Binding an acidic and aromatic surface on a MafI immunity protein

A surface that mixes carboxylates with aromatic rings asks two things of a partner: it must compensate negative charge and cover hydrophobic patches, often with neighbouring side chains. The helices and loops of this site pose that problem. The target is a MafI family immunity protein from Enterobacteriaceae, possibly a single domain of it.

Target sequence: MREGIKTFGARFAGRVNAEKLRFAIEYVDFGESGLAFETICDYIVEEDAPISEEEYRLAVEIFNDYGGKWGGFSIEHMKALIVKEGGSAL

Starting binder sequence: MSEAKREYLRAKAEIERIAEEVVGSGVRTDEEGARYLRRHYPEVSRGEVGPNPALFLSKLPSVIHRLLVDLARAQ

Computed backbone of the complex, before any changes:
């Protein structure tokens, strides 16, 4: 789980402010992996970062692994950020 | 951006402002933060804030906790 959250967060380098992202990922090293995940999701939503469907599914998987405790409100808003590969603008 | 997302972000900004007040008052533990909120923001626990009280009930303690972790990291 700890490595999964760091890997998840690292994907958003270049789409989310890099310093904020690094700071959030480092919560894992302080035993705050749930906080790290929630904060990464918060930044994705705040910065309107485009995400893939795979990235959304991964976020949902991590959310469920934490028993739905961390990040749920931001994940709700992440669905609208999904950019479909090769799809129409709709 | 949708109206729902704008409202969500407005509520988060208010939550962050309150969390900063709590930690700025000298709160250093999650329990102290909870006591501060019961004393100074009883409307939060009563669900009398905004259109999404669940967000305040869960997110405000989470943001306070984040700020306390940030203080510990700075040492």
């Amino acid at each position: 789980m700890r490595e999964g959250i760091k890997t998840f967060g690292a994907r958003f380098a270049g789409r989310v402010n890099a310093e904020k992202l690094r700071f959030a990922i480092e919560y894992v090293d302080f035993g705050e992996s749930g906080l790290a995940f929630e904060t990464i999701c918060d930044y994705i939503v705040e910065e309107d970062a485009p995400i893939s469907e795979e990235e959304y599914r991964l976020a949902v998987e991590i959310f469920n692994d934490y028993g739905g405790k961390w990040g749920g409100f931001s994940i709700e808003h992440m669905k609208a950020l999904i950019v479909k590969e090769g799809g129409s603008a709709l | 951006m949708s109206e729902a997302k704008r409202e969500y972000l407005r509520a988060k900004a208010e939550i962050e402002r309150i969390a900063e007040e709590v930690v700025g008052s000298g709160v250093r533990t999650d329990e102290e933060g909870a006591r501060y909120l019961r004393r100074h923001y009883p409307e939060v626990s009563r669900g009398e804030v905004g259109p999404n009280p669940a967000l305040f009930l869960s997110k405000l303690p989470s943001v306070i906790h984040r700020l306390l972790v940030d203080l510990a990291r700075a040492q």

The binder, a 75-residue miniprotein, meets the target through helices 1 and 4. Each design carries one or more substitutions and is compared with the incumbent, the best design so far. All structures and outcomes here come from computation, and none has been measured in an assay.

1. The predicted effect of R73Q on binding, judged against the starting design, is a reduction. On helix 4, the binder's R73 forms a salt bridge with target E26, hydrogen-bonds to the backbone of F23 and lies against F23, Y27 and F30. Glutamine, shorter and uncharged, keeps only the F30 contact, which suggests that reach and charge both matter here.

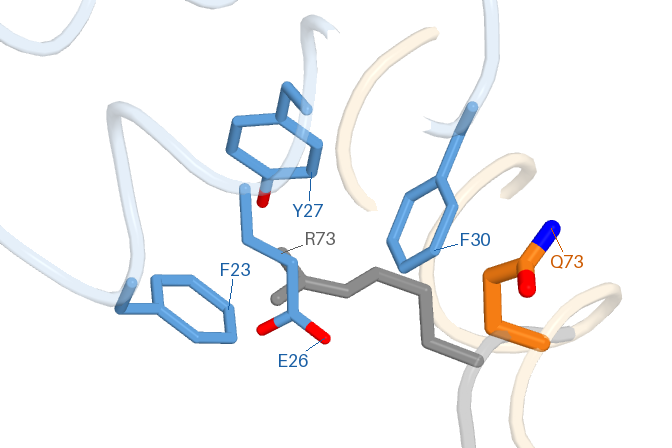
R73Q beside target F23, E26, Y27 and F30, with the old side chain gray, the new one orange and target residues blue. Dashes in these pictures mark polar contacts in a single prediction; the discussion ignores those that don't recur across predictions.

2. For A54M, the prediction is no difference. Alanine at this helix 4 position only grazes target F73, and the longer methionine does no more. The starting design remains the incumbent.

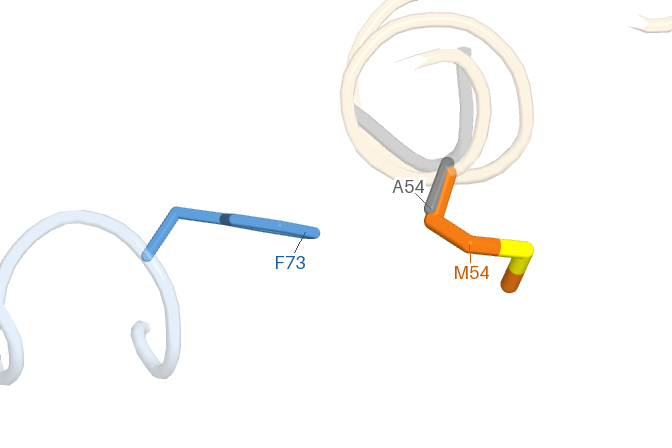
A54M near target F73.

3. Introducing Y8L lowers the binder's predicted affinity. On helix 1, Y8 rests against target V45, F73 and H77 and hydrogen-bonds to the side chain and backbone of S74. Leucine still touches F73 and H77 but loses V45 and cannot make those hydrogen bonds. A smaller, purely aliphatic group seems a poor match, and it is not kept.

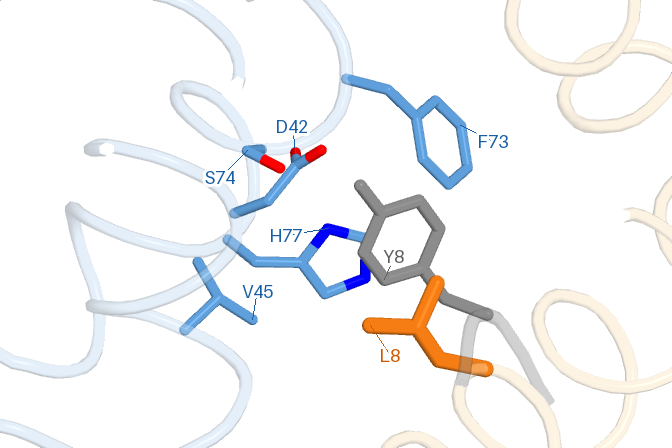
Y8L among target D42, V45, F73, S74 and H77.

4. F56Y against the incumbent is a tie in predicted binding. Neither ring at this helix 4 position makes lasting contact with the target, so the added hydroxyl has no evident partner there. The binder keeps F56.

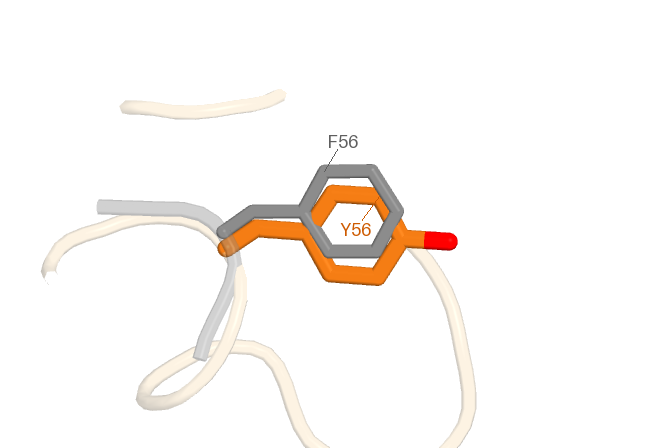
F56Y, with no target residue close enough to draw.

5. The computed effect of N52D is neutral. This binder loop residue brushes target F73 as either amide or carboxylate, and the new charge finds no partner. The incumbent stands.

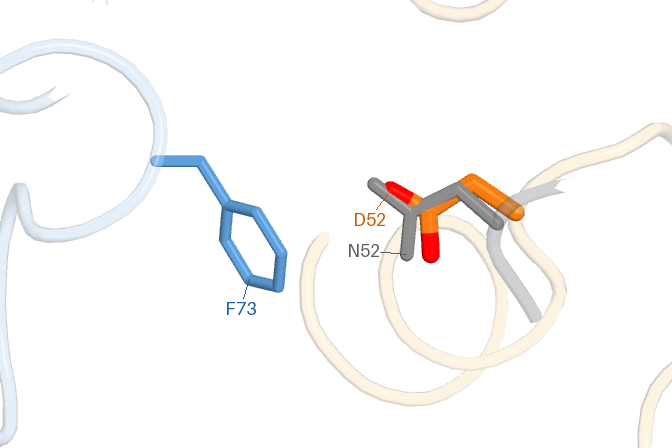
N52D near target F73.

6. For A54F + K59H + D70M, the prediction is far worse binding. In the incumbent, K59 pairs with target E38 and D42, while D70 hydrogen-bonds to target Y27 and touches F23. Histidine is shorter than lysine and mostly uncharged, and methionine is a poor hydrogen-bond acceptor. However, the variant has no reliably modelled pose, and the loss cannot be assigned among these helix 4 substitutions.

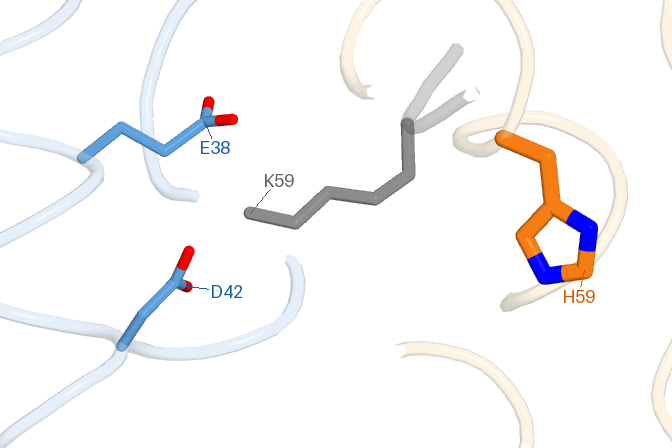
K59H beside target E38 and D42, with the variant laid onto the incumbent's pose.

7. Introducing Y8W + N52D + H65R raises predicted affinity, and this design becomes the incumbent. The larger indole of W8 retains target V45, F73 and H77, extends to D42 and E46, and hydrogen-bonds to S74 and the F73 backbone. The binder's A11, K12 and I15 now also meet target F73, although K12 gives up its salt bridge to D42. On helix 4, R65 turns histidine's hydrogen bond with target E32 into a salt bridge. D52 makes no lasting contact and was neutral alone, so the other substitutions are the likelier contributors, in unknown shares.

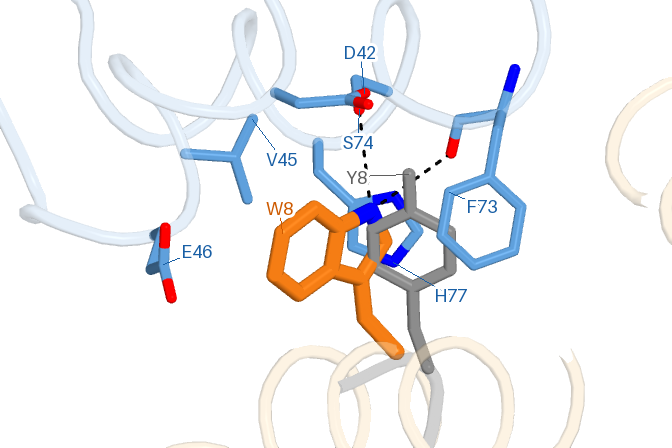
Y8W among target D42, V45, E46, F73, S74 and H77.

8. M1P + S45F + F56Y ties with the incumbent in modelled binding. These binder positions, at the N-terminus and on helices 3 and 4, stay clear of the target before and after. None of the substitutions is carried forward.

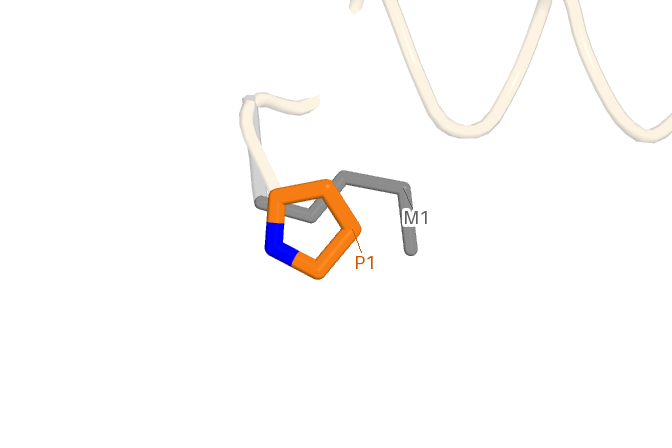
M1P, with no target residue close enough to draw.

9. The predicted effect of V44L is an improvement, giving a new incumbent. Neither valine nor leucine at this helix 3 position holds a contact with the target, so the interface does not explain the gain. Better packing within the binder is one conjecture.

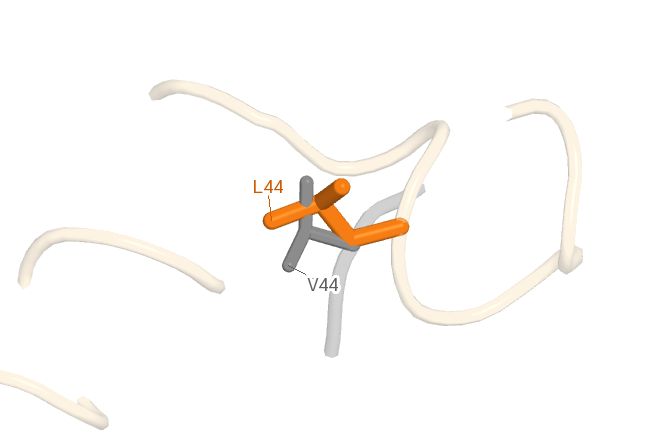
V44L, with no target residue close enough to draw.

10. For M1P + W8Y + K59R, predicted binding is far worse. Tyrosine at binder position 8 still hydrogen-bonds to target S74 but falls short of D42 and E46, and the binder's A11, K12 and I15 lose target F73. R59 preserves lysine's salt bridges to target E38 and D42, and P1 remains away from the interface. Loss of the indole is the most plausible cause, though it is not isolated. The incumbent holds.

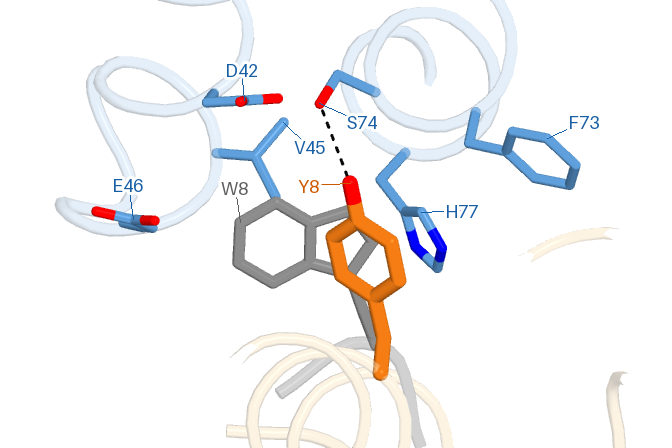
W8Y among target D42, V45, E46, F73, S74 and H77.

11. Introducing A4H + W8F sharply lowers predicted affinity. On helix 1, H4 settles against target H77, which alanine scarcely reached. F8 touches target V45, F73, S74 and H77, but loses D42, E46 and the hydrogen bond to the F73 backbone. The result again fits a preference for tryptophan, although H4 may share responsibility. Neither is retained.

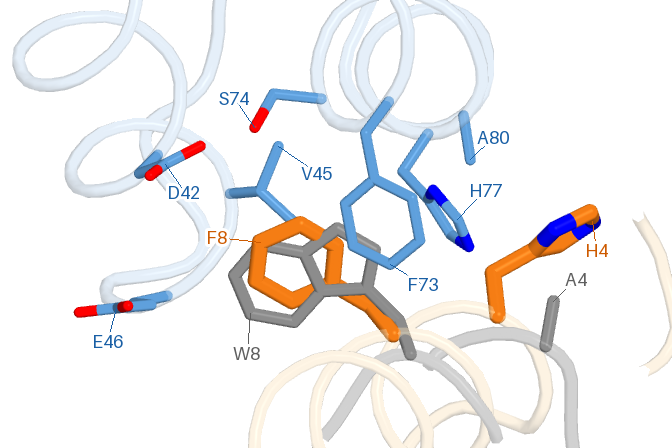
W8F and A4H with target D42, V45, E46, F73, S74, H77 and A80.

12. Between K12E + R73L and the incumbent, the incumbent has a large predicted advantage. The binder's L73 still meets target Y27 and F30 but loses the E26 salt bridge and all contact with F23. On helix 1, E12 touches target F73 as lysine did, but brings negative charge toward an acidic surface. Either substitution could be costly, and design 1 supports a role for the lost arginine.

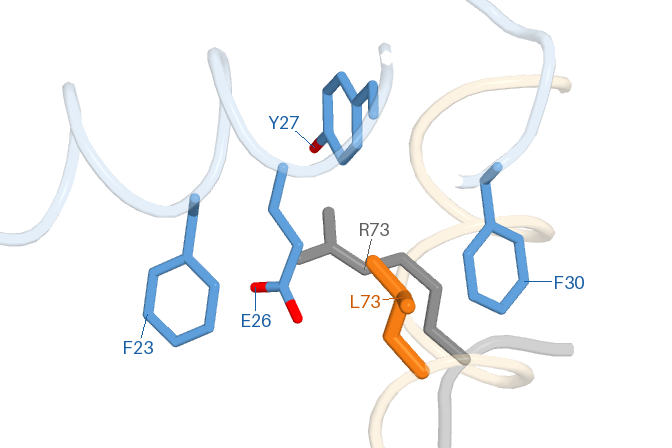
R73L beside target F23, E26, Y27 and F30.

13. The computed effect of K59N is a large reduction in binding. Asparagine still touches target F73 and hydrogen-bonds to E38, but the salt bridges to E38 and D42 are gone. The binder's K12 pairs with D42 instead, apparently without making up the loss. This lone substitution argues for a long cationic side chain at position 59, and lysine stays.

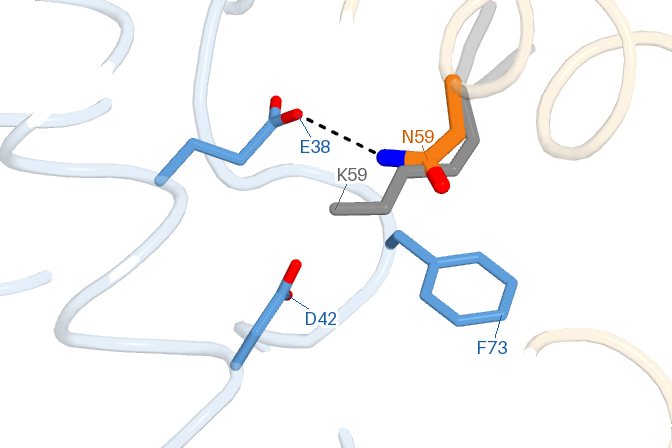
K59N beside target E38, D42 and F73.

14. For V63E, the prediction is no difference. Although on helix 4, neither side chain engages the target. The binder's D70 gains packing against target Y27 without evident benefit, and the incumbent is unchanged.

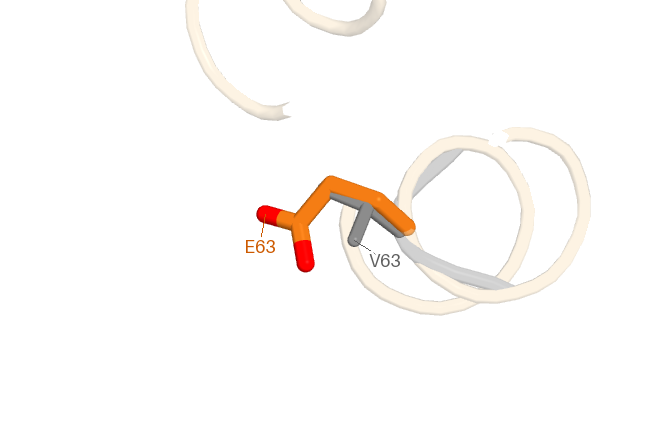
V63E, with no target residue close enough to draw.

15. Introducing R17E + P61K raises predicted affinity, and both are carried forward. Neither position, on helices 1 and 4 respectively, has a persistent target contact before or after, though the binder's L55 newly touches target G72. Removing a proline may regularize helix 4, but the contacts neither establish a cause nor separate the substitutions.

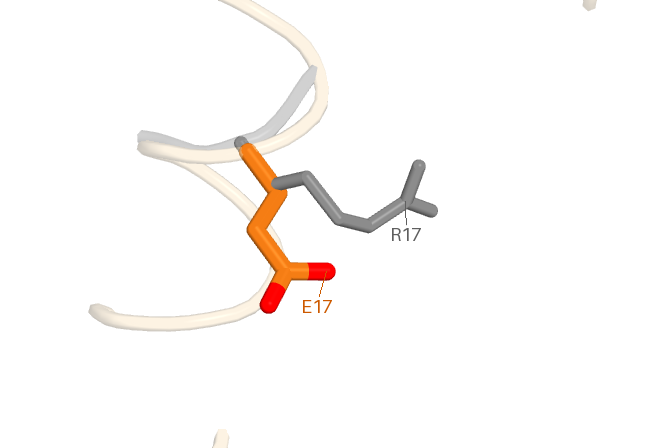
R17E, with no target residue close enough to draw.

16. K12E + D70L against the incumbent gives the incumbent a large advantage in predicted binding. No dependable pose emerges. Leucine cannot reproduce the hydrogen bond from the binder's D70 to target Y27, and E12 again reverses a charge near the target's carboxylates. Neither position has been changed alone, so either or both may be responsible.

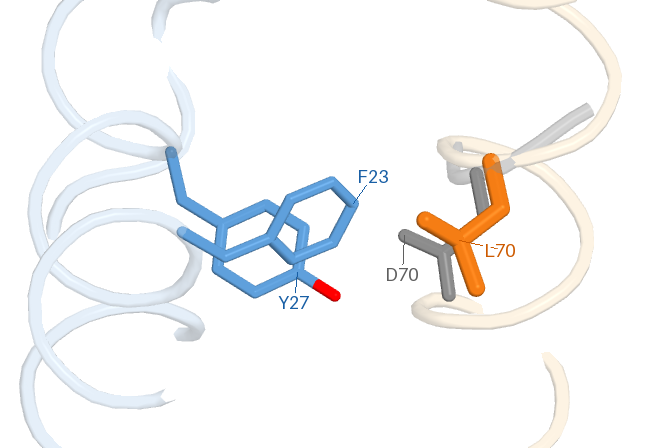
D70L beside target F23 and Y27, with the variant laid onto the incumbent's pose.

The best design overall is design 15, which carries Y8W + R17E + V44L + N52D + P61K + H65R. Its interface is modelled with confidence, and it is predicted to bind far better than the starting design.

Final binder sequence: MSEAKREWLRAKAEIEEIAEEVVGSGVRTDEEGARYLRRHYPELSRGEVGPDPALFLSKLKSVIRRLLVDLARAQ

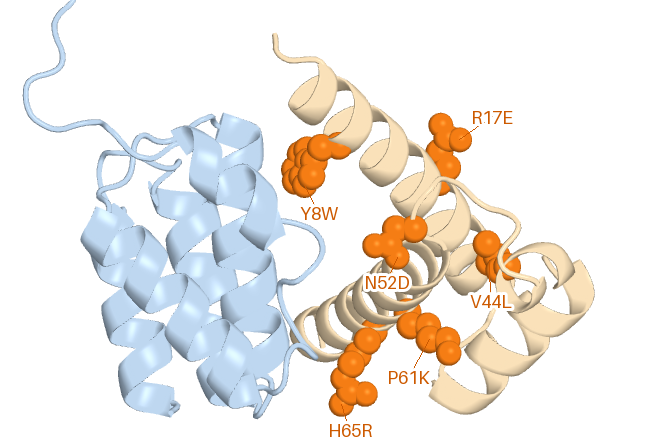
The final complex, with the target pale blue, the binder pale orange and side chains that differ from the start as orange spheres.

For this target, the predictions favor a large aromatic hydrogen-bond donor at binder position 8. Tryptophan spans target D42, V45, E46, F73 and H77 and bonds to S74, while the binder's A11, K12, I15 and L55 help cover target F73. Along helix 4 they favor long cationic side chains, most clearly K59 for target E38 and D42, and R73 for target E26 and the rings of F23, Y27 and F30. With less direct evidence, the modelled interface also draws on the binder's K5, R65 and R66, paired with target D48, E32 and D42 respectively, and on D70 as an acceptor for target Y27. Away from the interface, the predictions favor the binder's L44 and the E17 and K61 pair, for uncertain reasons.

They disfavor smaller side chains at binder position 8 and uncharged ones at 59 or 73. Glutamate at 12 and hydrophobic residues at 70 also seem best avoided, although both appear only alongside other substitutions.